# Minibinder design against a LisH domain-containing protein

The target is a LisH domain-containing protein from a Chloroflexota bacterium.

Target sequence: MEDPHAQLEMAFIAEYLRSQGYSYEKLHELPEDEVTRLMKEASLYASTKLMEMEARAHFVEEIHSAGKPGG

Starting binder sequence: SGKTIKELVKEALEIAEKIKKLAKKYKDAMTLYILLNIEYDTLIAALKRAAKIKSPEELKKALEQIVKVYRRKYETGQLMAKMVEEKRRAAQ

Predicted complex (target, then binder):
């Protein structure tokens, strides 16, 4: 079963690359060391975005649980 | 109730092996190959940092997060590999 966030991670990686002026296809025009740098940055960006989303979702769940009567 | 620290380490190392195996399969897809090697290296680094955690409770939490995050990263790699395969078939 796929992690539903894997699609989002892929999208965030592409989003970062686009913000730097690149698509996956255009990366082939760069030296390998530049591609490595950009992919490291894109991977970090995507991981950070997913962590932010998970932290936000967890906070909402805790508020809803803490507010329940009978608990 | 949950998995032991030993079990979580085993799972993380299995994920690392899967990432490396996928990278080897797609050595000719430069962007995917580079990404997978980055994720392998960062997984190993994350495990090394976790090994320094003194609290068993905090260590277990770190390992659970590592397994969760890198299982997702492996699945992201599989999605990108599917896109590579689809592009190759469309080019035929």
């Amino acid at each position: 079963m796929e992690d539903p966030h894997a699609q989002l991670e892929m999208a965030f990686i592409a989003e970062y690359l686009r913000s730097q002026g690149y698509s996956y296809e255009k990366l082939h025009e760069l030296p390998e060391d530049e591609v490595t740098r950009l992919m490291k940055e894109a991977s970090l960006y995507a991981s950070t975005k997913l962590m932010e989303m998970e932290a936000r979702a967890h906070f909402v769940e805790e508020i809803h649980s803490a507010g329940k009567p009978g608990g | 109730s949950g998995k032991t620290i030993k079990e979580l380490v085993k799972e993380a190392l299995e994920i690392a092996e899967k990432i490396k195996k996928l990278a080897k399969k797609y050595k000719d897809a430069m962007t995917l190959y580079i990404l997978l090697n980055i994720e392998y290296d960062t997984l190993i680094a994350a495990l090394k940092r976790a090994a320094k955690i003194k609290s068993p409770e905090e260590l277990k939490k770190a390992l659970e997060q590592i397994v969760k995050v890198y299982r997702r990263k492996y699945e992201t790699g599989q999605l990108m590999a599917k896109m590579v395969e689809e592009k190759r078939r469309a080019a035929q």

Every structure and binding outcome here is computed, and none comes from a measurement.

## Around target Glu9 and Ile13

Arg72His replaces an arginine in binder helix 3 that lies against target His5 and Leu50 and forms a salt bridge with Glu9. The model predicts severely impaired binding. It cannot place the variant reliably on the target, so there are no new contacts to read. Histidine is shorter and mostly uncharged, and probably lacks the reach and charge that suit this acidic region.

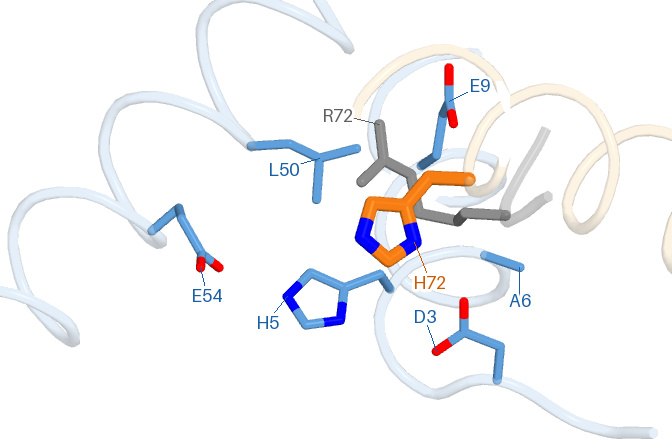
Arg72His near target His5, Glu9, Leu50 and Glu54, with the old side chain in gray, the new one in orange and target residues in blue. Each close-up shows one of several predicted models, with close polar atoms joined by dashes; some don't hold up in repeat predictions, and the text doesn't count them.

Leu35Val changes a leucine in binder helix 2 that nestles against target Ile13 and Met39. The variant is predicted to lose much of its affinity, and no dependable bound structure emerges. Valine is also nonpolar, but it is shorter and less favorable in a helix, so it may leave a gap in this hydrophobic patch.

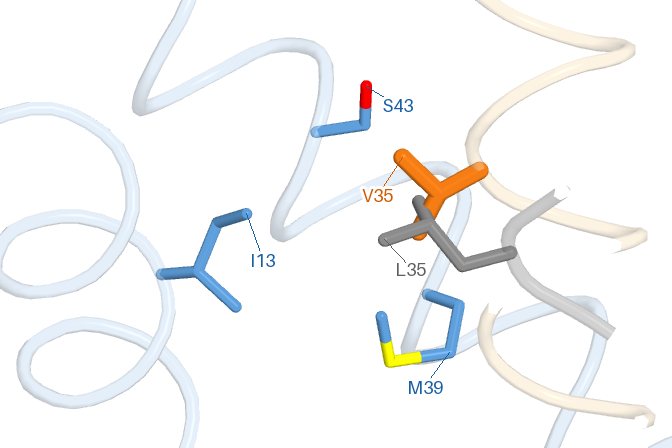
Leu35Val with target Ile13, Met39 and Ser43.

Lys73Ile replaces a helix 3 lysine that pairs with target Glu9 and donates a hydrogen bond to Ser47. Following the replacement, the modelled complex is far less stable, and the binder's position is uncertain. Isoleucine cannot form hydrogen bonds with its side chain, which likely leaves the Glu9 carboxylate facing hydrocarbon where it had a polar partner.

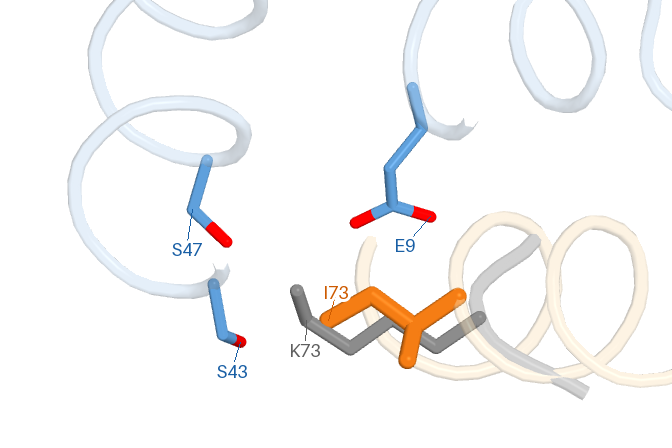
Lys73Ile, laid onto the earlier design's pose, with target Glu9, Ser43 and Ser47.

Glu39Phe alters a helix 2 glutamate that has no consistent contact with the target. Grafting it onto the starting design improves the predicted grip, and this becomes the best design so far. Phe39 only grazes target Glu9 and Ser43. Elsewhere, binder Lys82 gains a salt bridge to target Glu2, binder Arg72 loses Glu9 and Leu50, and binder Thr76 loses its hydrogen bond to the Ala6 backbone. These contacts do not clearly explain the gain, though removing a negative charge near Glu9 may relieve repulsion.

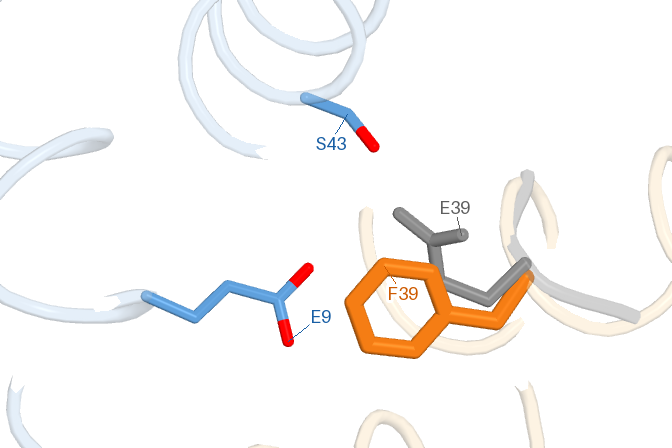
Glu39Phe with target Glu9 and Ser43.

Thr76Val replaces a helix 3 threonine that rests on target Ala6 and Glu9 and hydrogen-bonds to the latter. Relative to the best design so far, predicted binding is about the same, and Thr76 stays. The similarly shaped valine touches Ala6, Glu9 and Met10. Binder Arg72 regains Glu9 and Leu50 and adds Ala6, while the Lys82 salt bridge disappears. The hydroxyl seems dispensable, perhaps because packing and Arg72 make up for it.

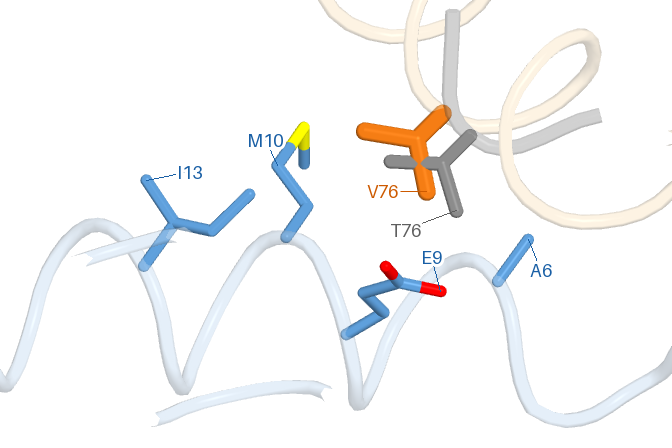
Thr76Val with target Ala6, Glu9, Met10 and Ile13.

## The rim and the target helix from Glu32 to Met39

Lys82Tyr removes the helix 3 lysine that now forms a salt bridge with target Glu2. The model returns essentially unaltered binding, so Lys82 is retained. Tyrosine finds no lasting partner on the target. An ion pair at the end of a chain is likely to be mobile and well solvated, which would make it cheap to lose.

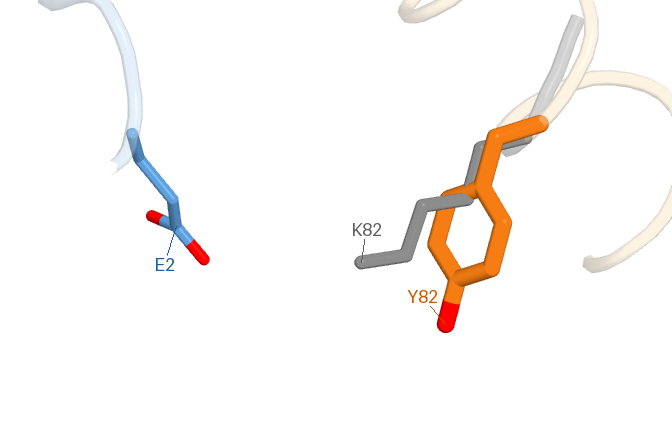
Lys82Tyr with target Glu2.

Ile34His changes a helix 2 isoleucine that sits against target Val35, Thr36 and Met39. This variant is expected to have far lower affinity, and the model settles on no trustworthy way of docking it. A flat, polar imidazole is probably a poor substitute for a branched aliphatic group on this largely nonpolar stretch of helix.

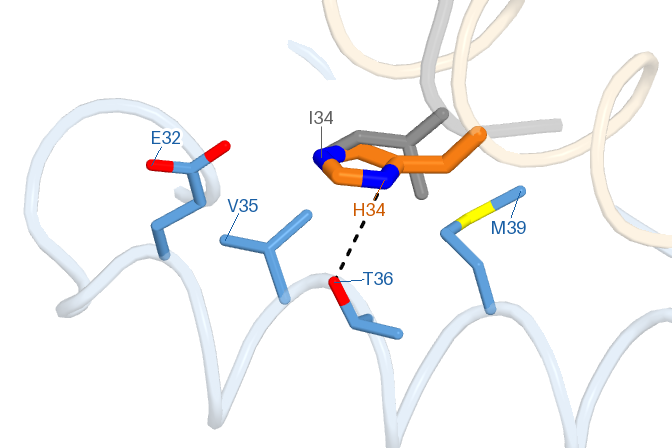
Ile34His with target Glu32, Val35, Thr36 and Met39.

Lys87His replaces a lysine near the end of binder helix 3 that pairs with target Glu25. Afterwards the predicted complex is about equally stable, and the replacement is not carried forward. His87 makes no persistent contact with the target. As with Lys82, this peripheral salt bridge appears to contribute little.

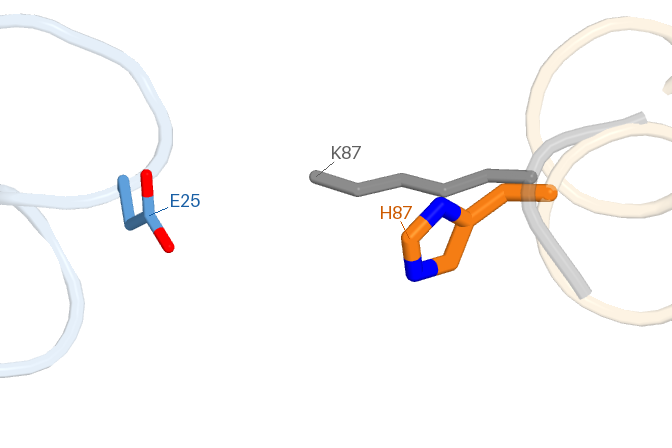
Lys87His with target Glu25.

Tyr33Arg changes a helix 2 tyrosine that does not regularly touch the target. Adding it tightens the modelled grip, and it joins Glu39Phe in the best design so far. Arg33 forms a salt bridge with target Glu32, while binder Lys82 lets go of Glu2. The likely benefit is that a previously idle position now offers a complementary charge right beside the hydrophobic contacts of binder Ile34.

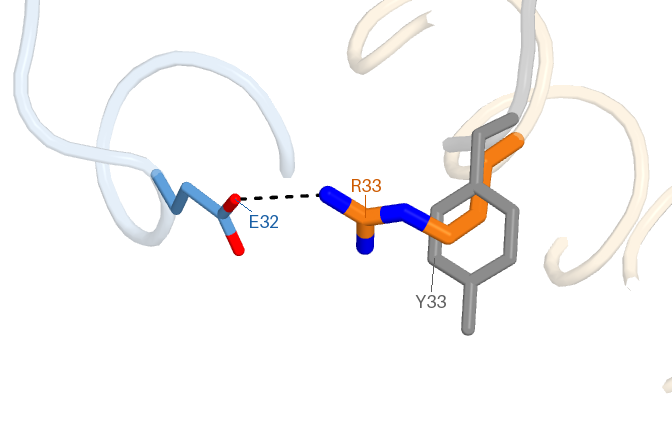
Tyr33Arg with target Glu32.

## The Tyr24 patch and the polar site at Glu9

Lys73Leu returns to the binder lysine that engages target Glu9 and Ser47. Against the best design so far, predicted binding deteriorates sharply, and the complex cannot be modelled with confidence. Leucine suits a helix better than isoleucine does, yet it fares similarly. This points to the missing polar group, more than side-chain shape, as the problem.

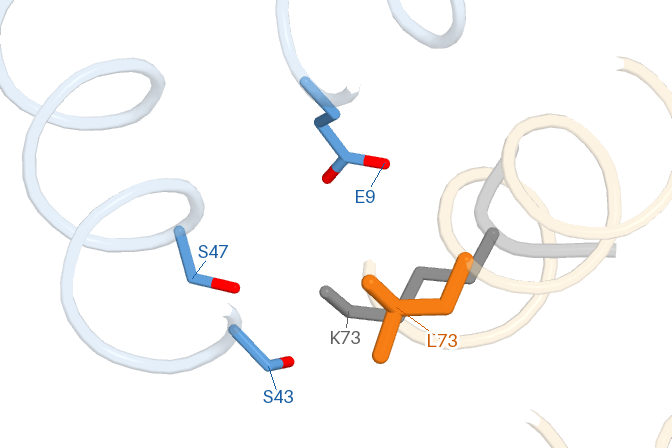
Lys73Leu with target Glu9, Ser43 and Ser47.

Thr31Trp enlarges a helix 2 residue that contacts target Tyr24 and Met39. The model predicts improved binding, and the best design so far becomes Thr31Trp/Tyr33Arg/Glu39Phe. Trp31 keeps both partners and extends to target Leu27. On binder helix 3, Met80 now reaches target Ile13 and Met83 reaches Tyr24. The broad indole ring probably fills space that threonine left open and helps both helices settle onto one hydrophobic surface.

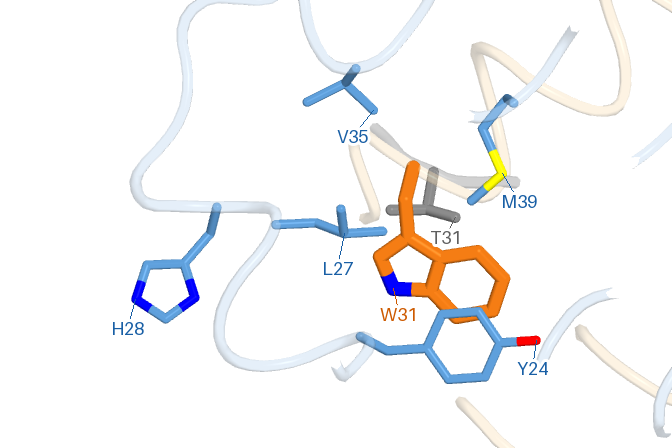
Thr31Trp with target Tyr24, Leu27, His28, Val35 and Met39.

Met30Lys replaces the neighboring binder methionine, which lies across target His28, Glu32 and Val35. The variant is predicted to keep roughly the same affinity, and Met30 stays. Lys30 leans on Glu32 and hydrogen-bonds to the backbone of target Leu30. Binder Trp31 loses target Met39, and binder Arg72 trades its bonds to His5 and Glu54 for contacts with Ala6, Glu9 and Leu50. Position 30 seems to lie at an edge where the exact contacts matter little.

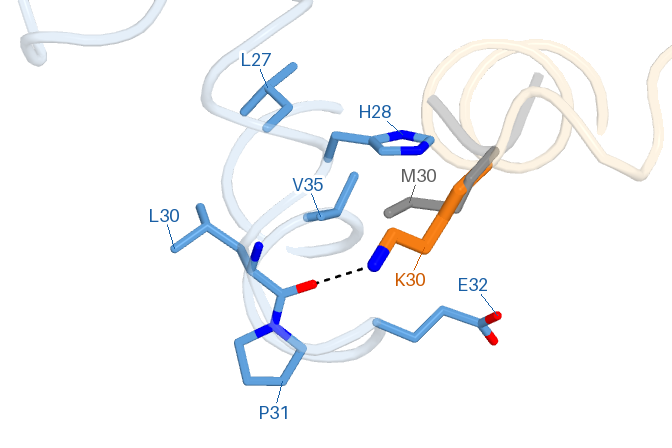
Met30Lys with target Leu27, His28, Leu30, Pro31, Glu32 and Val35.

Lys73Asn puts a short, neutral amide in place of the binder lysine bonded to target Glu9 and Ser47. The resulting complex is computed to be about as stable as before, so Lys73 remains. Asn73 hydrogen-bonds to Glu9, and binder Arg72 forms a salt bridge there while losing its hydrogen bond to His5. Binder Leu35 and Thr76 slip off Ile13 and Ala6, respectively. Taken with the isoleucine and leucine variants, this suggests that position 73 needs a hydrogen-bond donor and can do without the charge, at least with Arg72 nearby.

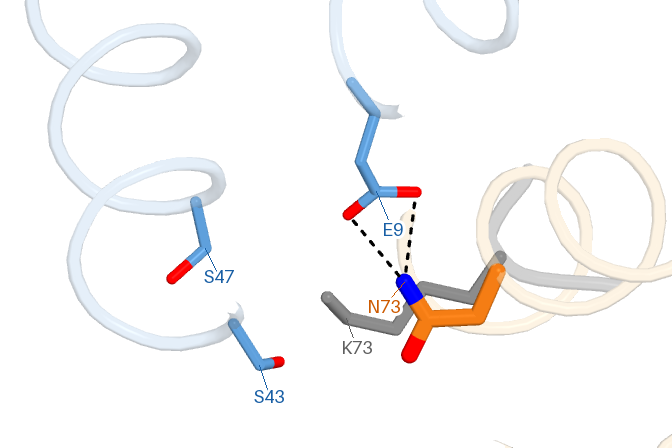
Lys73Asn with target Glu9, Ser43 and Ser47.

Leu35Arg introduces a charge where the binder's leucine meets target Ile13 and Met39. Grafted onto the best design so far, it loosens the predicted grip and is dropped. Arg35 keeps Met39, pairs with Glu9 and hydrogen-bonds to Ser43, but it no longer covers Ile13. Binder Arg72 also loses its hydrogen bond to His5. The new polar bonds apparently do not repay the lost packing and the cost of shielding a charge from water. Together with the valine variant, this suggests a site that needs both reach and hydrophobicity.

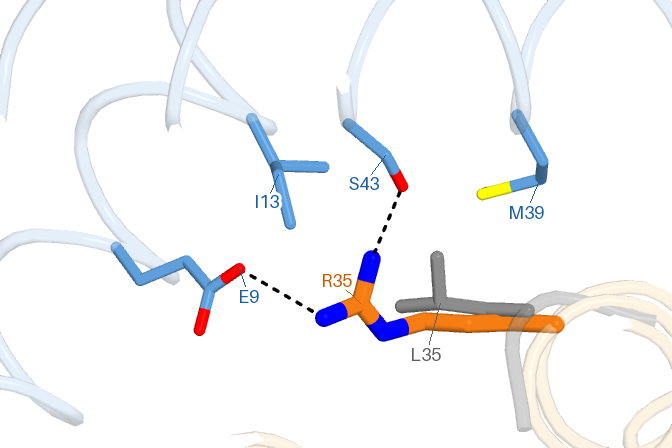
Leu35Arg with target Glu9, Ile13, Met39 and Ser43.

## The edges at the target's N-terminus and His28

Glu75Lys reverses the charge of a helix 3 residue that only brushes target Ala6. Predicted binding remains essentially unchanged, and Glu75 is kept. Lys75 rests against target Asp3 without forming a salt bridge. Binder Arg72 again swaps its bonds to His5 and Glu54 for Ala6, Glu9 and Leu50. Charge at position 75 seems unimportant, probably because the site is open to solvent.

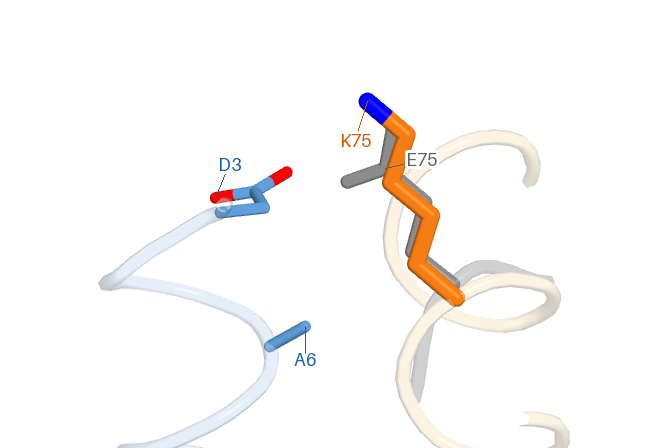
Glu75Lys with target Asp3 and Ala6.

Met30Ala strips away most of the binder side chain that spans target His28, Glu32 and Val35. The model gives about the same binding, and the replacement is not adopted. Ala30 makes only a glancing contact with Glu32, and binder Trp31 loses target Met39. Since both lysine and alanine are tolerated, the methionine's packing probably adds little.

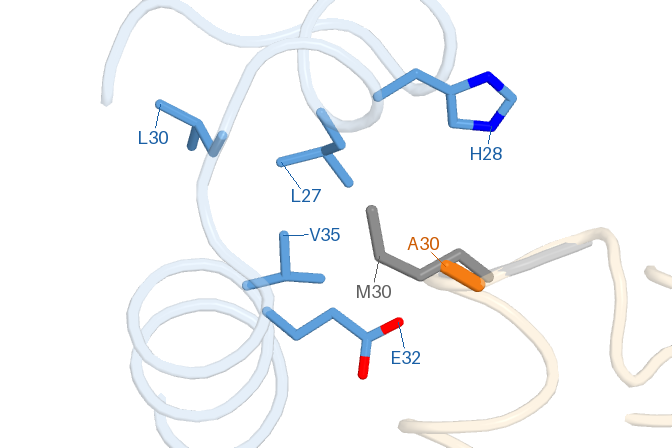
Met30Ala with target Leu27, His28, Leu30, Glu32 and Val35.

Glu75Leu places a nonpolar side chain at the binder position that skims target Ala6. The variant is expected to keep about the affinity of the best design so far, which stays as it is. Leu75 meets target Met1 and Asp3. Binder Arg72 picks up Ala6, Glu9 and Leu50 but loses its hydrogen bond to His5, and binder Thr76 loses Ala6. Extra contact with the target's presumably flexible N-terminus seems to bring no net benefit.

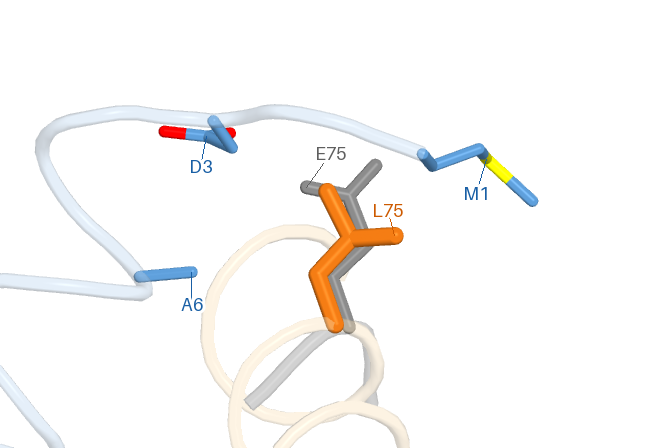
Glu75Leu with target Met1, Asp3 and Ala6.

## The whole interface

The best design overall is Thr31Trp/Tyr33Arg/Glu39Phe. It is predicted to bind far better than the starting design, and its interface is modelled with confidence.

Final binder sequence: SGKTIKELVKEALEIAEKIKKLAKKYKDAMWLRILLNIFYDTLIAALKRAAKIKSPEELKKALEQIVKVYRRKYETGQLMAKMVEEKRRAAQ

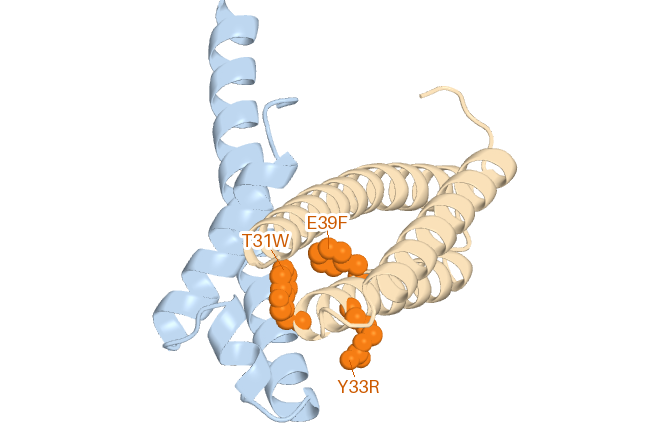
The final complex, with the target in pale blue, the binder in pale orange and the side chains that differ from the start as orange spheres.

The predictions favor a hydrophobic center on binder helix 2. That means a large aromatic at position 31 against target Tyr24, Leu27 and Met39, a branched aliphatic at 34 against Val35, Thr36 and Met39, and a leucine at 35 that reaches Ile13. Binder Ile38, Leu79, Met80 and Met83 extend this packing, the last three around target Met10, but no variant tests them.

Near the target's acidic residues, the predictions favor arginine at binder position 72, which pairs with Glu9 or Glu54, and a hydrogen-bond donor such as lysine or asparagine at 73 facing Glu9. They also favor arginine at 33 opposite target Glu32, and phenylalanine over glutamate at 39, for less certain reasons. Binder position 76 accepts threonine or valine, and the edge positions 30, 75, 82 and 87 tolerate the replacements tried without gaining from them.

The replacements to avoid, by these predictions, are histidine at binder positions 34 or 72, a shorter or charged residue at 35, and a purely nonpolar side chain at 73.